# Antibody mutations against a helix-turn-helix protein

A tryptophan on a helix is the landmark of this site, which also takes in an acidic loop and a stretch bearing two arginines. The target is a helix-turn-helix protein from Hyphomicrobiales, possibly a single domain, and the binder is an antibody Fv.

Target: MDIQQRVGQNIKSARTAAGLSQWQLVARIEALAEDTGVDQSYLSGLEAGRRNPTLQTLWLVAQALGVPLTQITDDGAIQAPG

Starting design: VH: QVQLTESGPGLVAPSQSLSITCTVSGFSLASSSLHWVRQPPGKGLEWLVVIWSDGEIDYNSALKSRLSISKDNSKSQVFLKMNSLQTDDTAMYYCARGSRHDYWGQGTTLTVSS VL: DIELTQSPATLSVTPGDSVSLSCRASQSVDHSVHWYQQKSHESPRLLIKYAFLRLSGIPSRFSGSGSGTDFTLSINSVETEDFGMYFCQQSLDDYKTFGGGTKLEIK

Structure prediction before any mutation:
Amino acid sequence: MDIQQRVGQNIKSARTAAGLSQWQLVARIEALAEDTGVDQSYLSGLEAGRRNPTLQTLWLVAQALGVPLTQITDDGAIQAPG
Amino acid sequence: QVQLTESGPGLVAPSQSLSITCTVSGFSLASSSLHWVRQPPGKGLEWLVVIWSDGEIDYNSALKSRLSISKDNSKSQVFLKMNSLQTDDTAMYYCARGSRHDYWGQGTTLTVSS
Amino acid sequence: DIELTQSPATLSVTPGDSVSLSCRASQSVDHSVHWYQQKSHESPRLLIKYAFLRLSGIPSRFSGSGSGTDFTLSINSVETEDFGMYFCQQSLDDYKTFGGGTKLEIK
């Protein structure tokens, strides 16, 4: 599973845990920054791992979800020492 | 303030290519998407293409083979090219900001005629 | 590709009348339908996003409703400046299809 697929899965998991549809998440993103260039079709592709978003886009998604950016960018391949 | 301005050739012969430029101000192409929409005289709106902030592109599937789009973030410009023009490509061509097209340029007219 | 069918093609009304404009999608688009107004010789203007969210500065006589496949733009007490074309657009799909438009004209 590549990093785009991993990040996409993290976004979808956080969105569904927040009880948000894709359009509701996009609307929240638009409320944070007047034009972020994200729509429902872009978000669908992002969750499916078909997009390579900018850091700014990921940061706005994390803010709209109310989660830390590290939750969105967690690649699962690197483990922190215990 | 947000502004978009289209510039293009005005009149082009059939089979040639359209090249038009959208110049923007008041926002960054690095954080916004830019869409092209056309409107033939007396007809409705036809969405053509988007270039996303990350440079990825989505197309009107019927026109994909004839369209190319690029941007230069440092110049605040988006470039649209359409090949193999025919008379039914005659239209007003608009650029529009963002997913919701909250700001539009005034448009530039393309006439395809001998 | 998702097709949007707008009806009626033309509405002829007197100022003060209330009207409803229909937009129907060929498949569900959830709430991802947006309404634009275009007056003669002007660029389109966004009125309503996500079926019902009115943009700042748009008069409250404009309202949107619907989800899935059936969407309505309502104008309560049409004013003279409201005459023009109205378009719906969907953004669920990569190809951001517009409807064919409804012309609102003076009777």

All structures and outcomes here are computed predictions, with no measured affinities behind them. Numbering is sequential along each chain. Each mutant is compared with the working design, the best so far.

## 1. Light-chain Phe52

What happens when light-chain Phe52, in CDR-L2, changes to Trp?

Result: The mutant ranks lower. Phenylalanine rests against target Trp23, whereas tryptophan only grazes it. The larger ring probably fits less well.

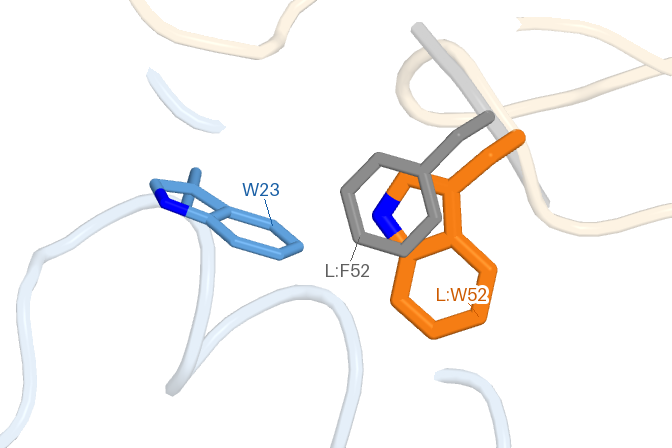
Light-chain Phe52 to Trp beside Trp23, with the old side chain gray, the new one orange and the target blue. These views use one predicted model apiece and draw its polar contacts as dashes; a bond that most other predictions lack is treated as absent in the text.

## 2. Heavy-chain Arg100

How does heavy-chain Arg100 to Asp, in CDR-H3, fare?

Result: It ranks far lower. Arginine lies against target Glu30 and forms a salt bridge with it. Aspartate keeps no lasting contact, and the binder shifts. This acidic surface likely repels the added negative charge.

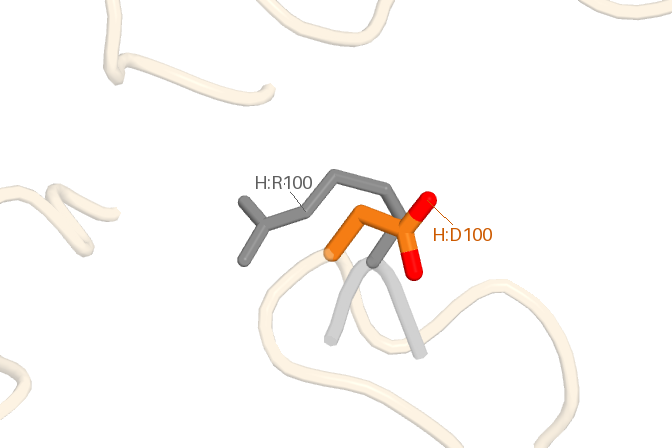
Heavy-chain Arg100 to Asp, with the old binder laid onto the new pose and no target residue close enough to draw.

## 3. Light-chain Lys96

What follows from light-chain Lys96 to Leu, in CDR-L3?

Result: The ranking falls sharply. Lysine forms a salt bridge with target Asp39 and a hydrogen bond with Ser41. Leucine can make neither, which plausibly explains the accompanying shift in pose.

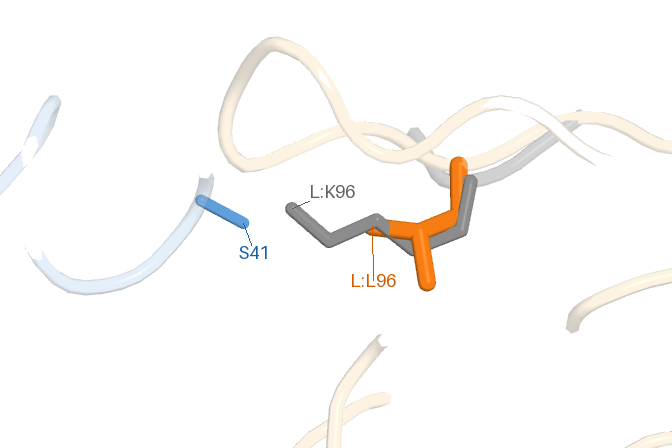
Light-chain Lys96 to Leu near Ser41, with the old binder laid onto the new pose.

## 4. Heavy-chain Ser32

Where does heavy-chain Ser32 to Pro, in CDR-H1, rank?

Result: About level, so serine stays. Its hydrogen bonds to the side chain and backbone of target Asp35 give way to proline's packing against that residue, apparently an even trade.

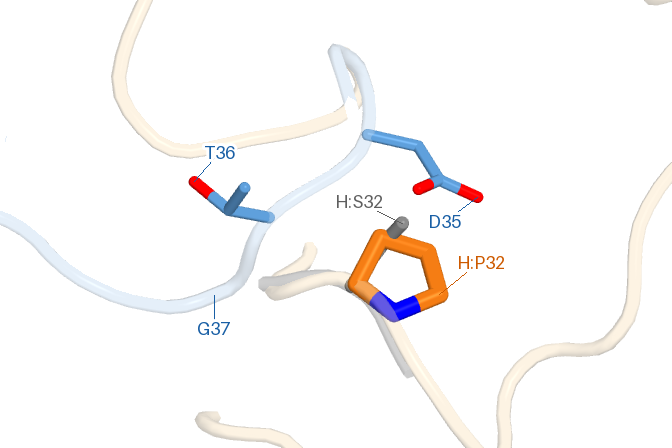
Heavy-chain Ser32 to Pro beside Asp35, Thr36 and Gly37.

## 5. Heavy-chain Ser99 and light-chain Asp30

What if heavy-chain Ser99 to Asp, in CDR-H3, accompanies light-chain Asp30 to Phe, in CDR-L1?

Result: The pair ranks far lower, with no reliable placement on the target. The serine had hydrogen-bonded to the backbone of target Val38 and Asp39, while the original aspartate skimmed Ser21, Trp23 and Gln40. A new negative charge near target Asp39 may be unfavorable, but neither mutation can be singled out.

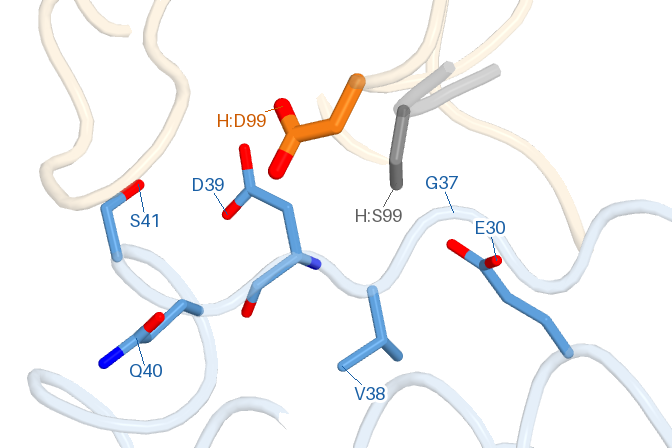
Heavy-chain Ser99 to Asp, laid onto the earlier pose near Glu30 and Gly37 through Ser41.

## 6. Light-chain Asp30 and Asp93

How do light-chain Asp30 to Glu and Asp93 to Gln, in CDR-L1 and CDR-L3, fare together?

Result: This mutant ranks lower. Glutamate gains a hydrogen bond to target Gln40, and glutamine, like the aspartate it replaces, only brushes Ser41. Elsewhere, heavy-chain Asp54 loses its bond to target Tyr42 amid other rearrangements. The mutations' separate effects are unknown.

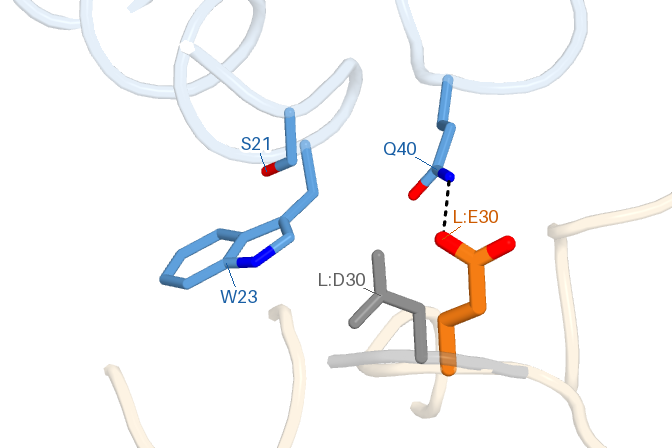
Light-chain Asp30 to Glu beside Ser21, Trp23 and Gln40.

## 7. Heavy-chain Ser99

What does heavy-chain Ser99 to Lys do?

Result: It lowers the ranking. Lysine reaches target Glu30 but forms no salt bridge, and serine's bonds to the backbone of Val38 and Asp39 disappear. A long side chain may be awkward so close to this loop.

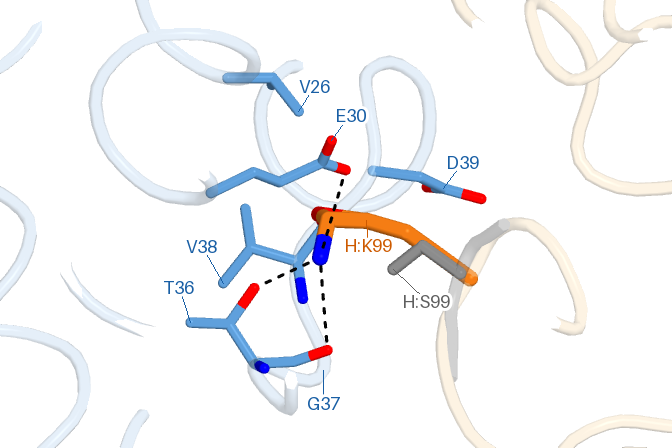
Heavy-chain Ser99 to Lys near Val26, Glu30 and Thr36 through Asp39.

## 8. Light-chain Asp30

How does light-chain Asp30 to Met fare alone?

Result: It ranks far lower, and the binder finds no convincing position. Aspartate's faint contacts with target Ser21, Trp23 and Gln40 do not explain so large a drop. A short, acidic residue may help indirectly, perhaps by supporting CDR-L1.

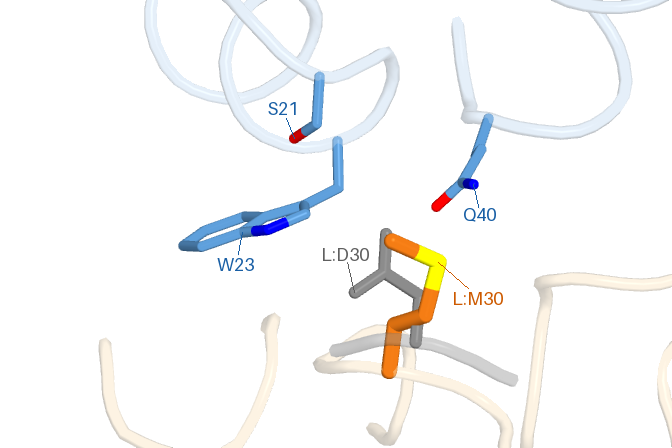
Light-chain Asp30 to Met near Ser21, Trp23 and Gln40.

## 9. Heavy-chain Ser33

What is the effect of heavy-chain Ser33 to Gln, in CDR-H1?

Result: The mutant ranks below the working design. Glutamine presses against target Gly37, which serine only grazes, but heavy-chain Glu56 loses its salt bridge to target Arg51. The extra bulk may displace neighboring contacts.

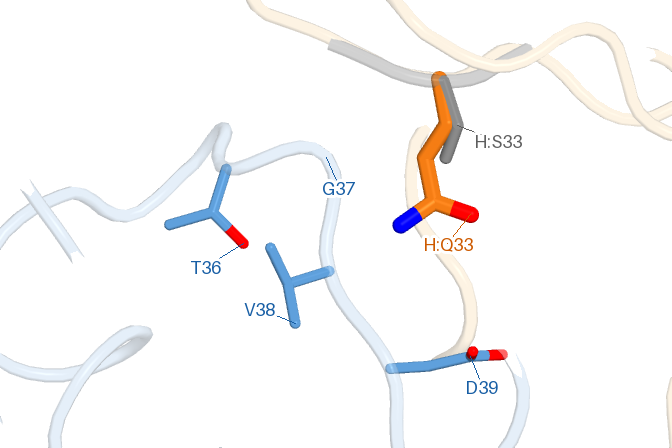
Heavy-chain Ser33 to Gln beside Thr36 through Asp39.

## 10. Light-chain Tyr50

Where does light-chain Tyr50 to Asn, in CDR-L2, rank?

Result: Far lower. Tyrosine covers target Trp23, Val26, Ala27 and Glu30 along a helix and hydrogen-bonds to Glu30. Asparagine hardly reaches Glu30, suggesting that a small polar group cannot replace the broad ring.

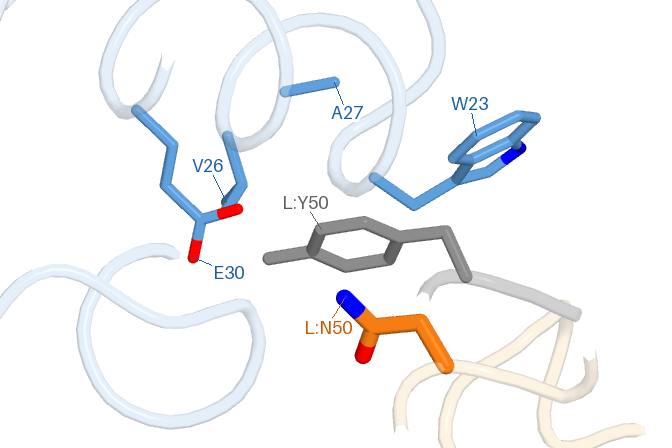
Light-chain Tyr50 to Asn against Trp23, Val26, Ala27 and Glu30.

## 11. Heavy-chain Asp54

What comes of heavy-chain Asp54 to Met, in CDR-H2?

Result: The ranking drops. A hydrogen bond to target Tyr42 is exchanged for packing against Asn52, Pro53 and Thr54, and heavy-chain Glu56 loses its salt bridge to target Arg51. The longer side chain may crowd this region.

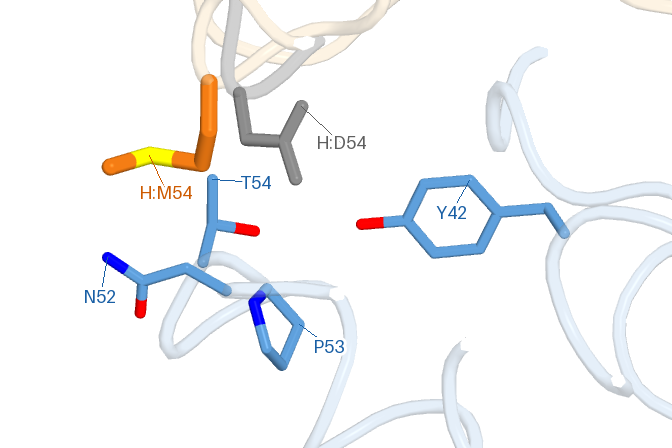
Heavy-chain Asp54 to Met near Tyr42, Asn52, Pro53 and Thr54.

## 12. Heavy-chain Ser53

How does heavy-chain Ser53 to Ala, in CDR-H2, compare?

Result: It ranks higher and becomes the working design. Serine lightly touches target Thr54 and Thr57, and alanine only Thr54. These contacts do not explain the gain.

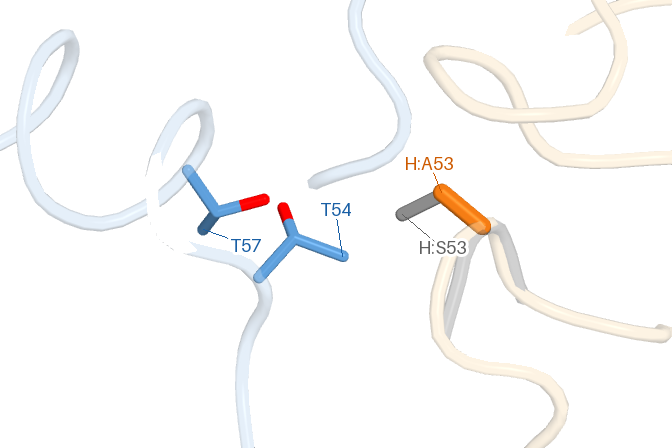
Heavy-chain Ser53 to Ala near Thr54 and Thr57.

## 13. Heavy-chain His101

What happens with heavy-chain His101 to Arg, in CDR-H3?

Result: The mutant ranks higher and is carried forward. Histidine has no persistent target contact, and arginine only brushes Glu34, but its neighbors rearrange. Heavy-chain Arg100 trades its salt bridge with target Glu30 for hydrogen bonds to the backbone of Glu30 and Glu34. Heavy-chain Ser99 moves from target Val38 and Asp39 to Asp35. Added positive charge plausibly suits this acidic loop.

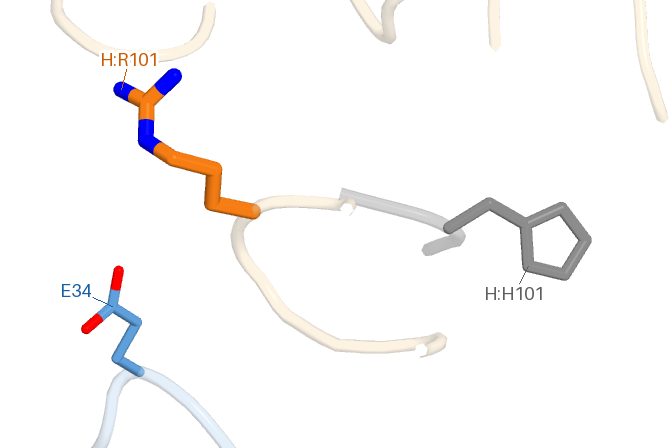
Heavy-chain His101 to Arg near Glu34, with the old binder laid onto the new pose.

## 14. Heavy-chain Gly98

How does heavy-chain Gly98 to Thr, in CDR-H3, rank?

Result: Essentially unchanged, so glycine stays. Neither residue holds a contact with the target. Heavy-chain Arg100 lets go of target Glu30, and light-chain Tyr50 of target Ala27, at no evident cost.

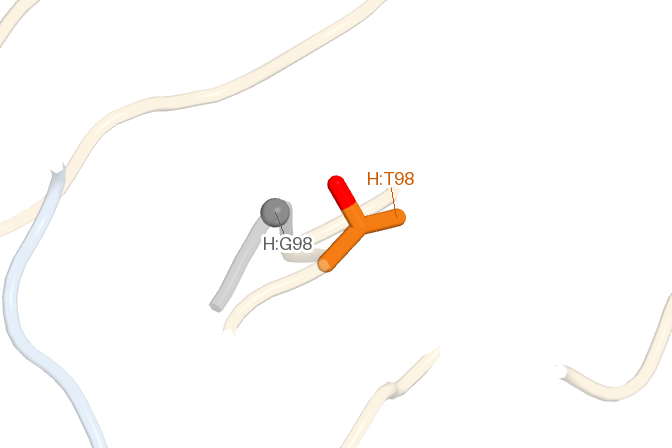
Heavy-chain Gly98 to Thr, with no target residue close enough to draw.

## 15. Heavy-chain Asp54 and Ser99

What if heavy-chain Asp54 to Gly and Ser99 to Gly come together?

Result: The pair ranks higher, and both are kept. Aspartate's contacts with target Tyr42 and Asn52 vanish, as do serine's with Glu34's backbone and Asp35, leaving only glancing touches. Heavy-chain Glu56 now hydrogen-bonds to target Tyr42 and Asn52's backbone, and heavy-chain Trp52 reaches target Val38, although salt bridges to target Arg51 and Asp35 are lost. The glycines may let neighbors settle closer, but neither can be credited alone.

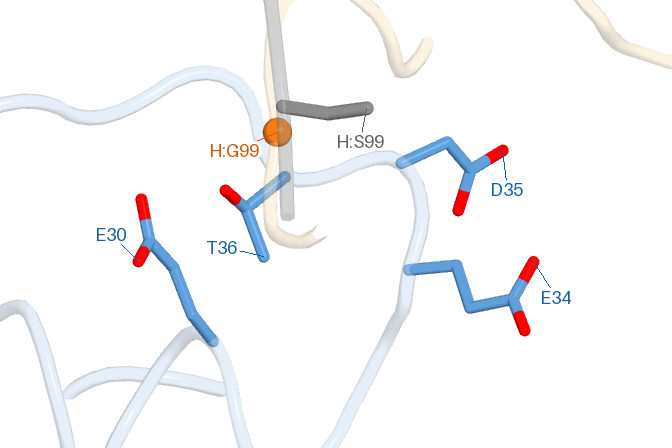
Heavy-chain Ser99 to Gly near Glu30, Glu34, Asp35 and Thr36.

## The final design

The best design carries heavy-chain Ser53 to Ala, Asp54 to Gly, Ser99 to Gly and His101 to Arg. It ranks far higher than the start, with a confidently predicted interface.

Final design: VH: QVQLTESGPGLVAPSQSLSITCTVSGFSLASSSLHWVRQPPGKGLEWLVVIWAGGEIDYNSALKSRLSISKDNSKSQVFLKMNSLQTDDTAMYYCARGGRRDYWGQGTTLTVSS VL: DIELTQSPATLSVTPGDSVSLSCRASQSVDHSVHWYQQKSHESPRLLIKYAFLRLSGIPSRFSGSGSGTDFTLSINSVETEDFGMYFCQQSLDDYKTFGGGTKLEIK

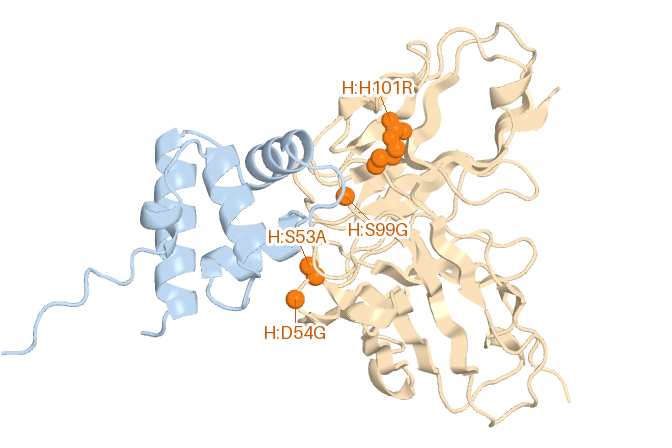
The final complex, with the target pale blue, the binder pale orange and the changed side chains as orange spheres.

## What this target wants

The predictions favor aromatic cover for the target's Trp23 helix, supplied by light-chain Tyr50 and Phe52, with light-chain His31 alongside. They favor positive side chains facing its acidic residues: heavy-chain Arg100 and Arg101 near Glu34, and light-chain Lys96 at Asp39.

Other modelled contacts come from positions never mutated. Heavy-chain Trp52 covers target Gly37 through Asp39 and Tyr42, and heavy-chain Glu56 bonds to that tyrosine. Light-chain Lys49 pairs with target Glu30, while heavy-chain Asp58 and light-chain Asp94 pair with target Arg51.

Small residues are favored at heavy-chain 33, 53, 54 and 99, with the glycines at 54 and 99 supported only as a pair. The predictions argue against reversing the charge of heavy-chain Arg100, neutralizing light-chain Lys96, shrinking light-chain Tyr50 or enlarging light-chain Phe52. They also favor keeping light-chain Asp30, despite how little it touches the target.